Substitutions in a minibinder against an Activator of Hsp90 ATPase homologue protein

The starting design is a 67-residue minibinder with two helices, the second of which lies against its target, an Activator of Hsp90 ATPase homologue 1/2-like C-terminal domain-containing protein from Alphaproteobacteria. All structures and binding effects described here are computed predictions rather than measurements.

Target sequence: MTPSRSTTVSRFIAAPRERIYRAFLDADAVATWLPPDTMKGIVHAFEGREGGAFSMSLVYPDDETSQPGKTSDKTDRFEGRFAKLVPDERIVWATIFDSEDEGFSGEMTVSTMLSPADGGTDVTMVCGNIPSGIRLEDNEEGCRSTLGNLAAFVGG

Starting design: DDERDYTPEERAEARRRYREAARQARDILERARARGASPERVGAMAFFYSLVLESLYRLILREIRAQ

Here is the predicted structure of the unmutated complex.
């Protein structure tokens, strides 16, 4: 089996595709639903169009499980772009750099598909090329948790 | 093809720095787990660090080239 470090998580969300799609393209929305309840997202850049840049940081609470600012001068934020946007159907986030002829396949993507379903939308999130330092099980749980936050955000 | 434009030495240095960052991210996640962070919180941190680590590898390559 050719190893590919990826995860796939699906969730039914009782909301129309358009509402879910808008939640991916609205900076305030993403800052609200993408992080877990106990953290806050700070958006540094958010150009919600194909090819547009985005950059975001997580701010940890001042409790036992985080060290706010400890890694701020290293890599406490991520940057990427909207690699593909199909209205109401598909959102692909990619890391900062997209090489048309890249022999190295370490560029991570987060692909979200919105499929109509009875009473709502089947939302599938695929994370591809996950870095080796991250356990696939942890990433999968993170994606599952994130979709739960999204469902709560759009389900109203 | 930007990766092939880097020398073997540049790529080796970038991989070294990337591995160290990846180890640090793993240690942070494990420490959070050991201190009782919920699986949901650890997972969210892991998802975020996945994105950070990918950005970092490419940034390191560009930084090495730019001197």
């Amino acid at each position: 089996m050719t190893p590919s470090r990826s995860t796939t998580v699906s969730r039914f969300i009782a909301a129309p595709r358009e509402r879910i799609y808008r939640a991916f393209l609205d900076a305030d929305a993403v800052a609200t639903w993408l992080p877990p309840d106990t953290m806050k997202g700070i958006v540094h850049a958010f150009e919600g169009r194909e090819g547009g840049a985005f950059s975001m940081s997580l701010v940890y609470p001042d409790d036992e499980t985080s060290q706010p600012g400890k890694t701020s001068d290293k890599t406490d934020r991520f940057e990427g772009r909207f690699a593909k946007l199909v209205p109401d159907e598909r959102i692909v986030w990619a890391t900062i750099f997209d090489s048309e002829d890249e022999g190295f396949s370490g560029e991570m993507t987060v692909s979200t598909m919105l499929s109509p379903a009875d009473g709502g939308t089947d939302v599938t999130m695929v994370c591809g090329n996950i870095p080796s330092g991250i356990r696939l099980e942890d990433n999968e749980e993170g994606c599952r948790s994130t979709l739960g936050n999204l469902a709560a955000f759009v389900g109203g | 093809d930007d990766e092939r434009d880097y020398t073997p030495e540049e790529r080796a240095e970038a991989r070294r720095r990337y591995r160290e960052a990846a180890r640090q991210a793993r240690d942070i996640l494990e420490r959070a787990r050991a201190r009782g962070a919920s699986p949901e919180r650890v997972g969210a941190m892991a998802f975020f660090y996945s994105l950070v680590l990918e950005s970092l590898y490419r940034l390191i390559l560009r930084e090495i080239r730019a001197q």

On binder helix 2, F47 rests on target C127, G142 and C143, F48 on L58 and F78, and L51 on F78 and M108. From helix 1, E30 and R33 form salt bridges with target R135 and D138, respectively. Each candidate makes substitutions in the template, the best binder so far, and they carry forward only if that candidate becomes the template.

The first candidate carries R41P and M45L in helix 2, where R41 hydrogen-bonds to target T38 and M45 grazes M39. This binder is predicted to engage the target less tightly than the template does. It has no reliable pose. Proline may disturb the helix, although its effect cannot be separated from that of M45L.

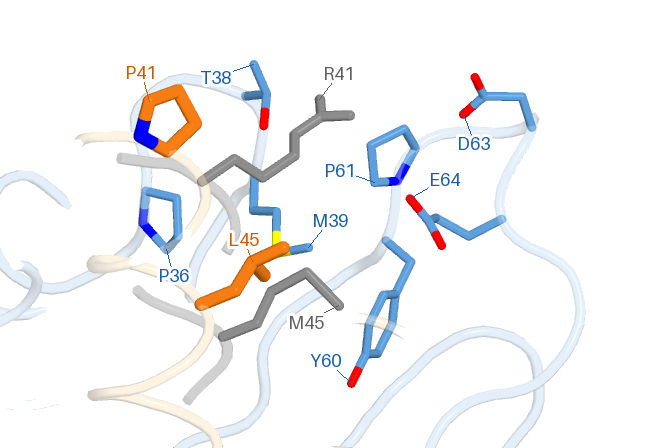
R41P and M45L near target T38 and M39, with old side chains gray, new ones orange and target residues blue. In every panel, a dashed line is a polar contact in that particular model; some don't hold up in repeat predictions, and the text doesn't count them.

R35H and V42N replace residues that lightly touch target E64 and D138, respectively. The sequence containing them is expected to bind more loosely. Its placement is uncertain, and the faint original contacts offer little explanation.

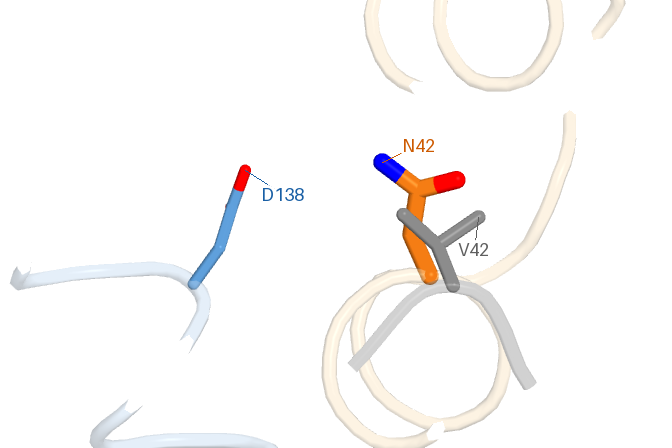
V42N beside target D138.

D2Y alters a loop residue with no steady target contact, while R33L replaces the arginine paired with target D138. With both present, the modelled hold loosens greatly. No dependable pose emerges. Leucine cannot form the salt bridge, a plausible cause, though D2Y may contribute.

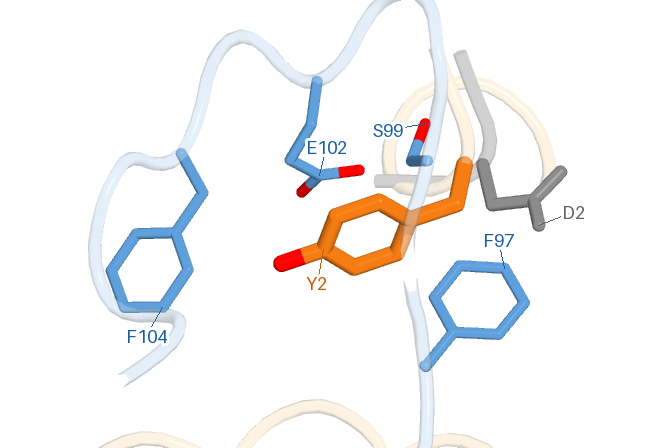
D2Y near target F97, S99 and F104, with the variant laid onto the template's pose.

S50N changes a serine that lies against target M108 and P131 and hydrogen-bonds to N139, and R58H changes a residue skimming F97. Once they are made, the binder is predicted to grip more loosely than the template. The new contacts are unresolved, but asparagine may be too large for the serine's site.

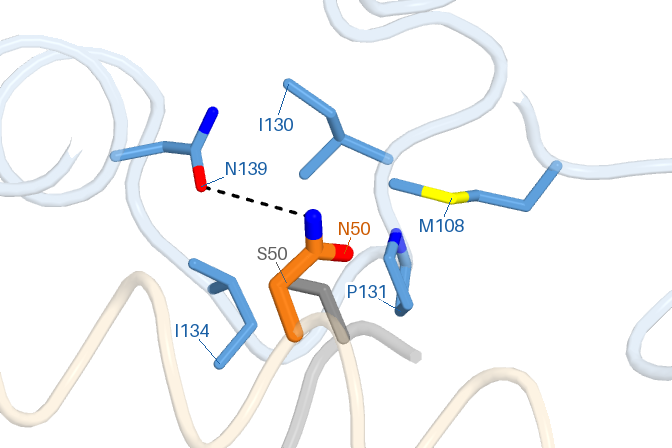
S50N among target M108, P131 and N139.

Q24W and E40Q affect the periphery, where Q24 has no stable partner and E40 brushes target E141 and S145. The binder bearing them is computed to engage about as tightly as the template. W24 settles on target Q67 and G69, a contact perhaps too superficial to matter.

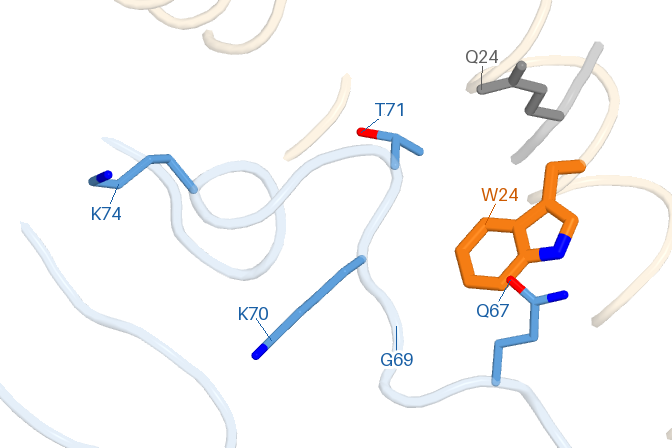
Q24W beside target Q67 and G69.

M45R replaces the methionine grazing target M39, and L59M a leucine without lasting contact. This sequence is predicted to bind more tightly and becomes the template. R45 packs against target M39 and forms a salt bridge with E64, while M59 lies on R77 and E79. Together these additions appear to outweigh a lost hydrogen bond between binder Y49 and target Y60.

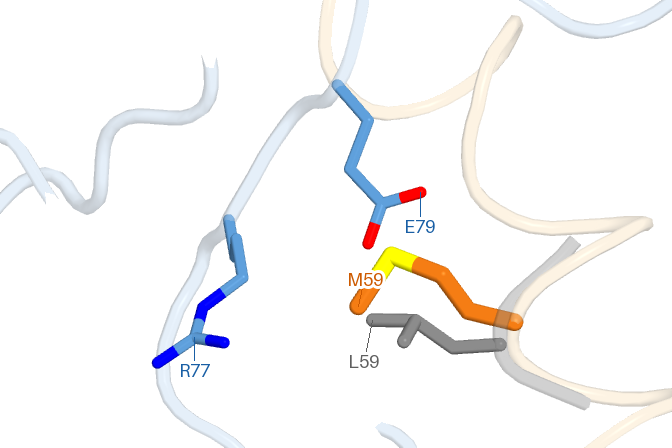
L59M beside target R77 and E79, with the old binder laid onto the new pose.

A25P and R33E fall in helix 1, where A25 makes no steady target contact and R33 pairs with target D138. With these present, the hold is expected to loosen sharply. The binder cannot be placed with confidence. Glutamate probably repels D138, and proline may kink the helix.

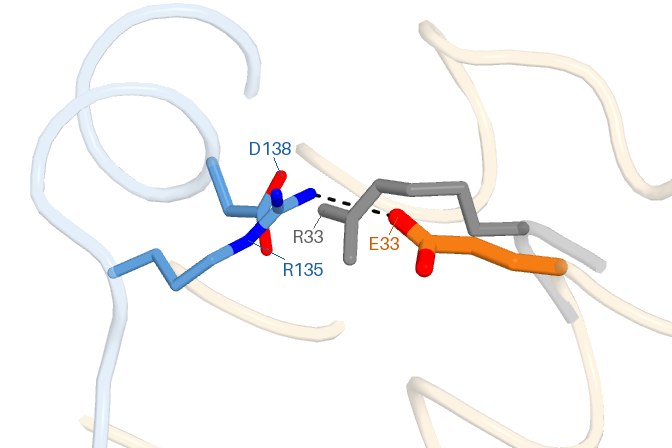
R33E near target R135 and D138.

I28Y and L51W enlarge residues that rest on target S66 and F78, respectively. Once they are made, the predicted grip is looser than the template's. Y28 hydrogen-bonds to target E64 and W51 reaches F54, W93 and V110, yet binder F47 loses T146. The bulky indole may gain its contacts at the expense of neighboring packing.

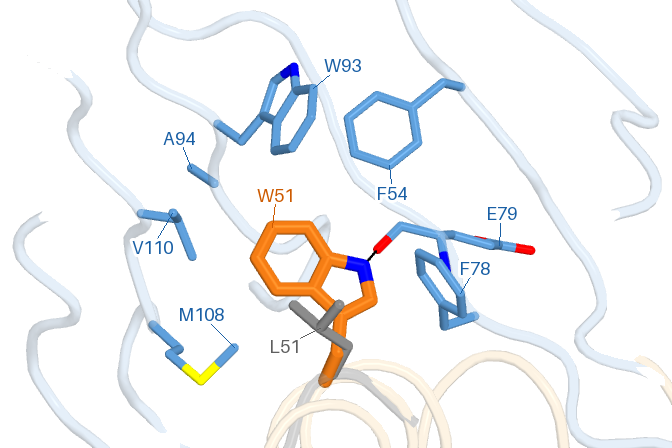
L51W among target F54, F78, W93 and V110.

R45T replaces the arginine contacting target M39 and E64, and R58L one now resting on F97. The resulting binder is modelled as engaging less tightly than the template. L58 keeps the F97 contact, whereas T45 only brushes the target, so the missing E64 salt bridge and reduced packing are the likelier causes.

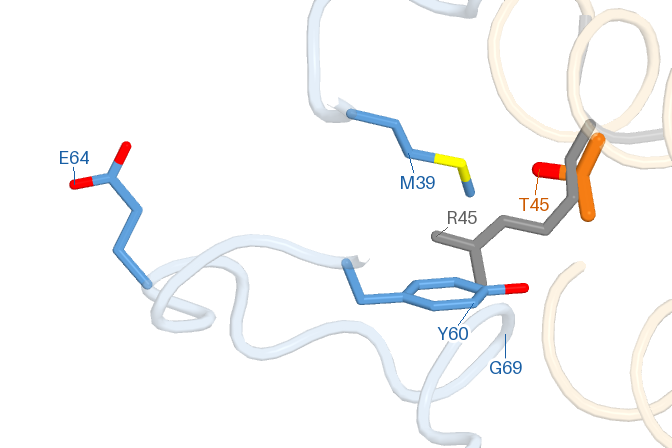
R45T near target M39, Y60 and E64.

Y18I removes a ring lying on target F104, and R45H exchanges the partner of M39 and E64. The sequence containing both is predicted to bind far more loosely. No trustworthy pose is available, but the shorter, mostly neutral histidine is unlikely to preserve the salt bridge, and aromatic packing may suffer too.

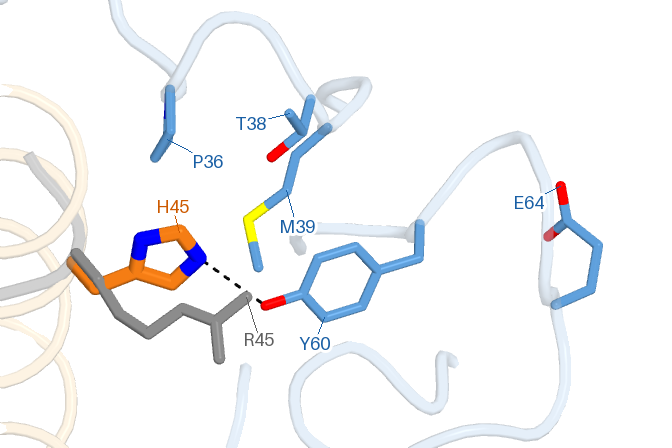
R45H near target M39, Y60 and E64.

Q24R changes a residue with no steady partner, while R45E reverses the charge facing target E64. With both present, the computed hold loosens. R24 skims target G69 and T71, and binder Y49 regains its hydrogen bond to Y60. E45 still touches M39 but cannot pair with E64, again suggesting that arginine suits this position.

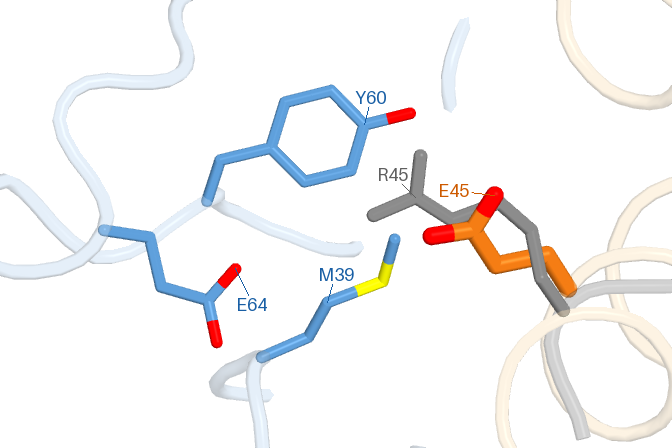
R45E near target M39, Y60 and E64.

R15M and R17S remove helix 1 arginines that have no persistent target contact in the template. Once they are made, the binder is expected to grip far more loosely. Its pose is uncertain, and direct contacts do not explain the result. Reduced helix stability or weaker attraction to acidic target loops is possible.

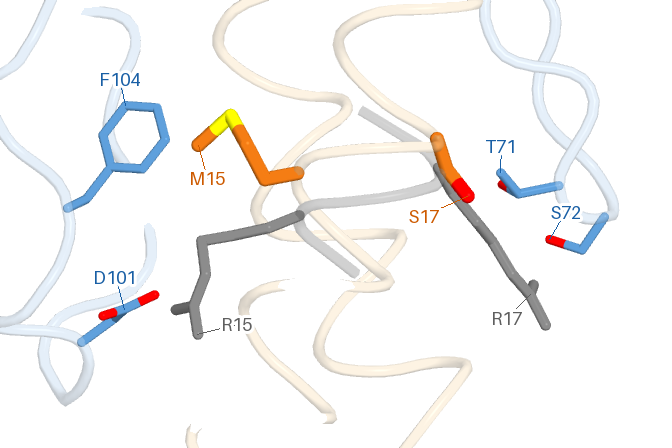
R15M and R17S with target T71, S72, D101 and F104.

R31K alters a residue just touching target S66, and F47M replaces the ring seated on C127, G142, C143 and T146. This binder is predicted to engage less tightly than the template. K31 makes no steady contact and M47 retains only G142 and C143, suggesting that methionine fills the site less completely.

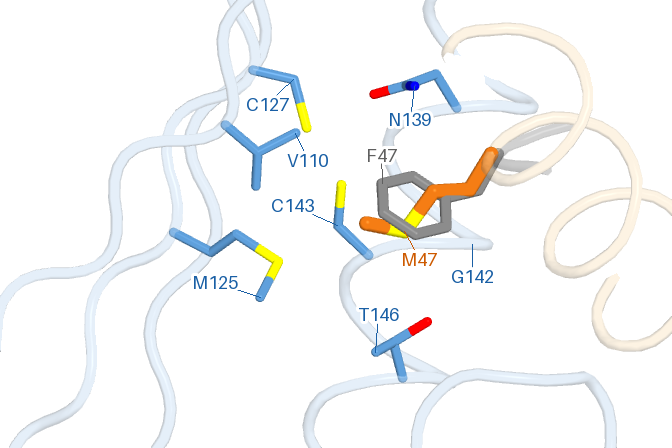
F47M among target C127, G142, C143 and T146.

L51I reshapes the side chain on target F78, and R62V replaces an arginine paired with E79. The sequence containing them is computed to bind more loosely. I51 touches target F78 and M108, but E79 loses both that salt bridge and its backbone hydrogen bond from binder S55. These losses probably outweigh the contacts gained elsewhere.

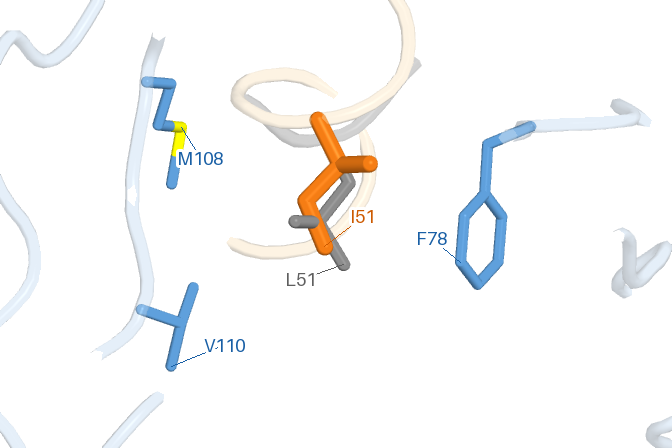
L51I beside target F78, M108 and V110.

S55R and R62H both concern target E79, whose backbone hydrogen-bonds to S55 and whose side chain pairs with R62. With the two present, the predicted hold loosens markedly. No reliable pose results. Arginine may not fit where serine tucks against target F78 and E79, and histidine is a poor salt-bridge partner.

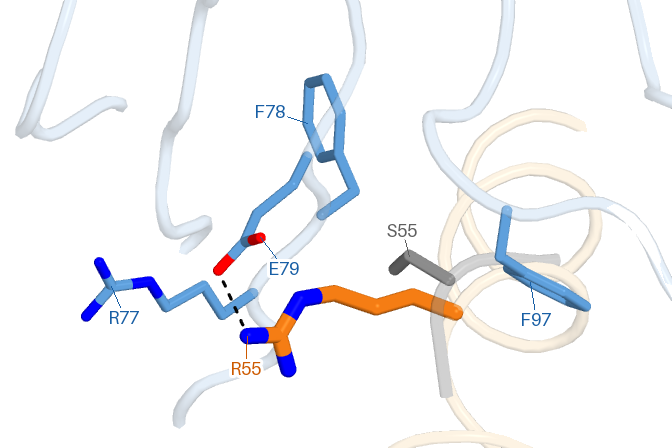
S55R near target R77, F78 and E79.

F48L trims the residue on target L58 and F78, and E54G removes a side chain lying against T95, M108 and P131. Once they are made, the binder is predicted to grip far more tightly, and it becomes the template. L48 contacts target P35, P36, M39 and L58, and the G54 backbone hydrogen-bonds to T95. Binder F47 also gains L34, while E3 reaches S99 and E100. Smaller side chains may let the helix seat more closely, without a carboxylate in largely nonpolar surroundings, but neither substitution is tested alone.

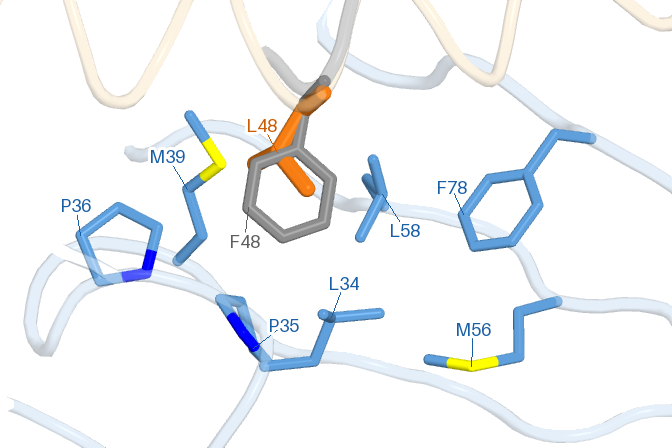
F48L among target P35, P36, M39 and L58.

R45G removes a side chain that now touches target M39 and Y60 and hydrogen-bonds to the S66 backbone, while A46R enlarges a residue against D138. The binder bearing them is expected to engage far less tightly than the template. Its placement is unresolved. Lost contacts, a more flexible helix and crowding at position 46 could all contribute.

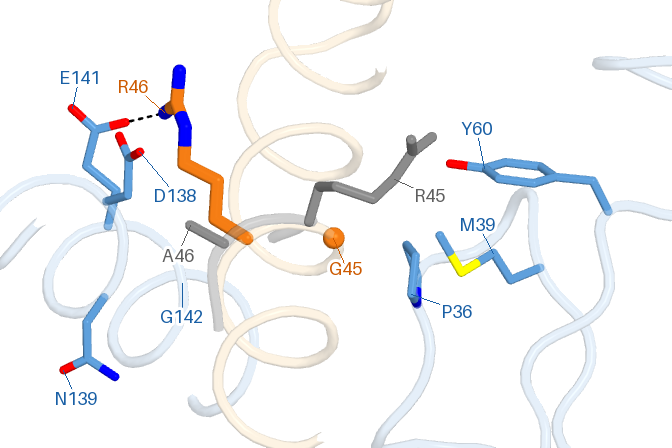
R45G and A46R near target M39, Y60 and D138.

R11E changes a residue grazing target D101, and G43A one lightly touching D138, E141 and G142. This sequence is predicted to bind more loosely. A43 meets target E141, but E11 has no steady contact and binder E3 loses S99 and E100. Added negative charge may push this end of the binder away from the acidic loop.

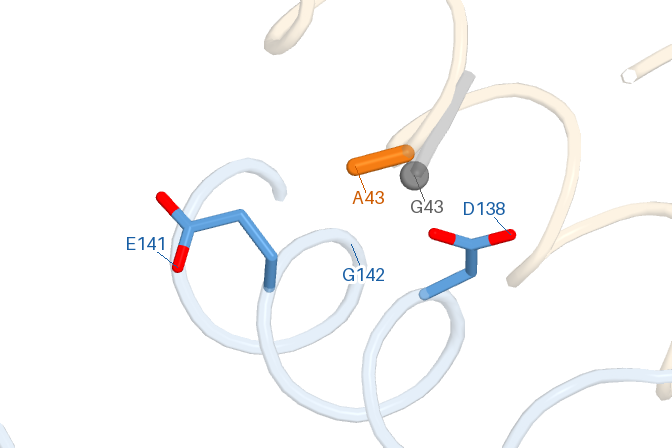
G43A beside target D138, E141 and G142.

R41F replaces a residue now without steady target contact, and S55K the serine nestled against target F78 and E79. With both present, the modelled hold loosens greatly. F41 finds no partner, while K55 lies on target E79 and T95 without serine's hydrogen bond, and binder V52 loses D76. As with S55R, a long side chain seems to spoil a close fit.

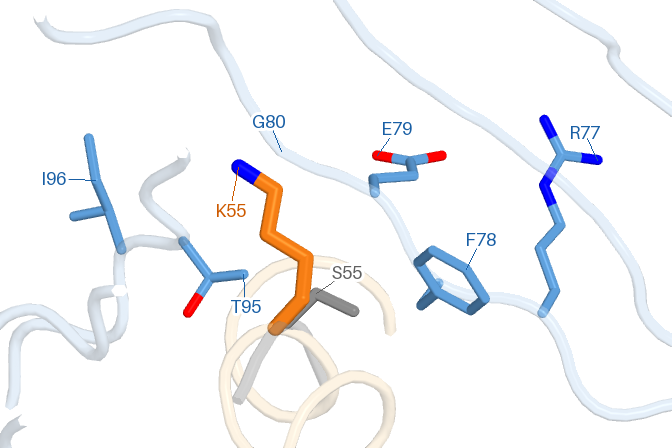
S55K near target F78, E79 and T95.

The best design overall carries M45R, F48L, E54G and L59M. It has a confidently modelled interface and is predicted to bind far more tightly than the starting design.

Final design: DDERDYTPEERAEARRRYREAARQARDILERARARGASPERVGARAFLYSLVLGSLYRMILREIRAQ

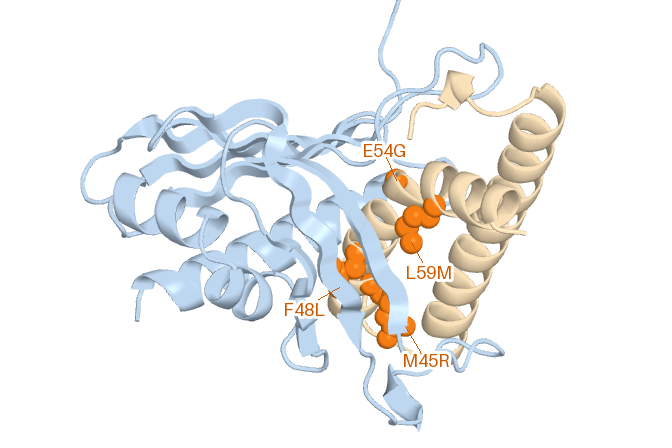
The final complex, with the target pale blue, the binder pale orange and side chains that differ from the start as orange spheres.

For this target, the predictions favor a closely fitting hydrophobic face on binder helix 2: phenylalanine at 47 against target C127, G142 and C143, leucine at 48 against P35, P36 and M39, and leucine at 51 against F78. Small binder residues complete that face, with A46 on target D138, and S50, G54 and S55 hydrogen-bonding to N139, T95 and the E79 backbone, respectively. Long side chains suit the rim, where binder R33 and R62 pair with target D138 and E79, R45 reaches M39, Y60 and S66, and M59 covers R77 and E79. Binder Y18 and R15 meet target F104 and D101.

Because every candidate changes two residues, these individual preferences remain inferences. The predictions argue against helical prolines, larger residues at binder positions 46, 50, 51 and 55, and replacing F47 or the arginines at 11, 15, 33, 45 and 62.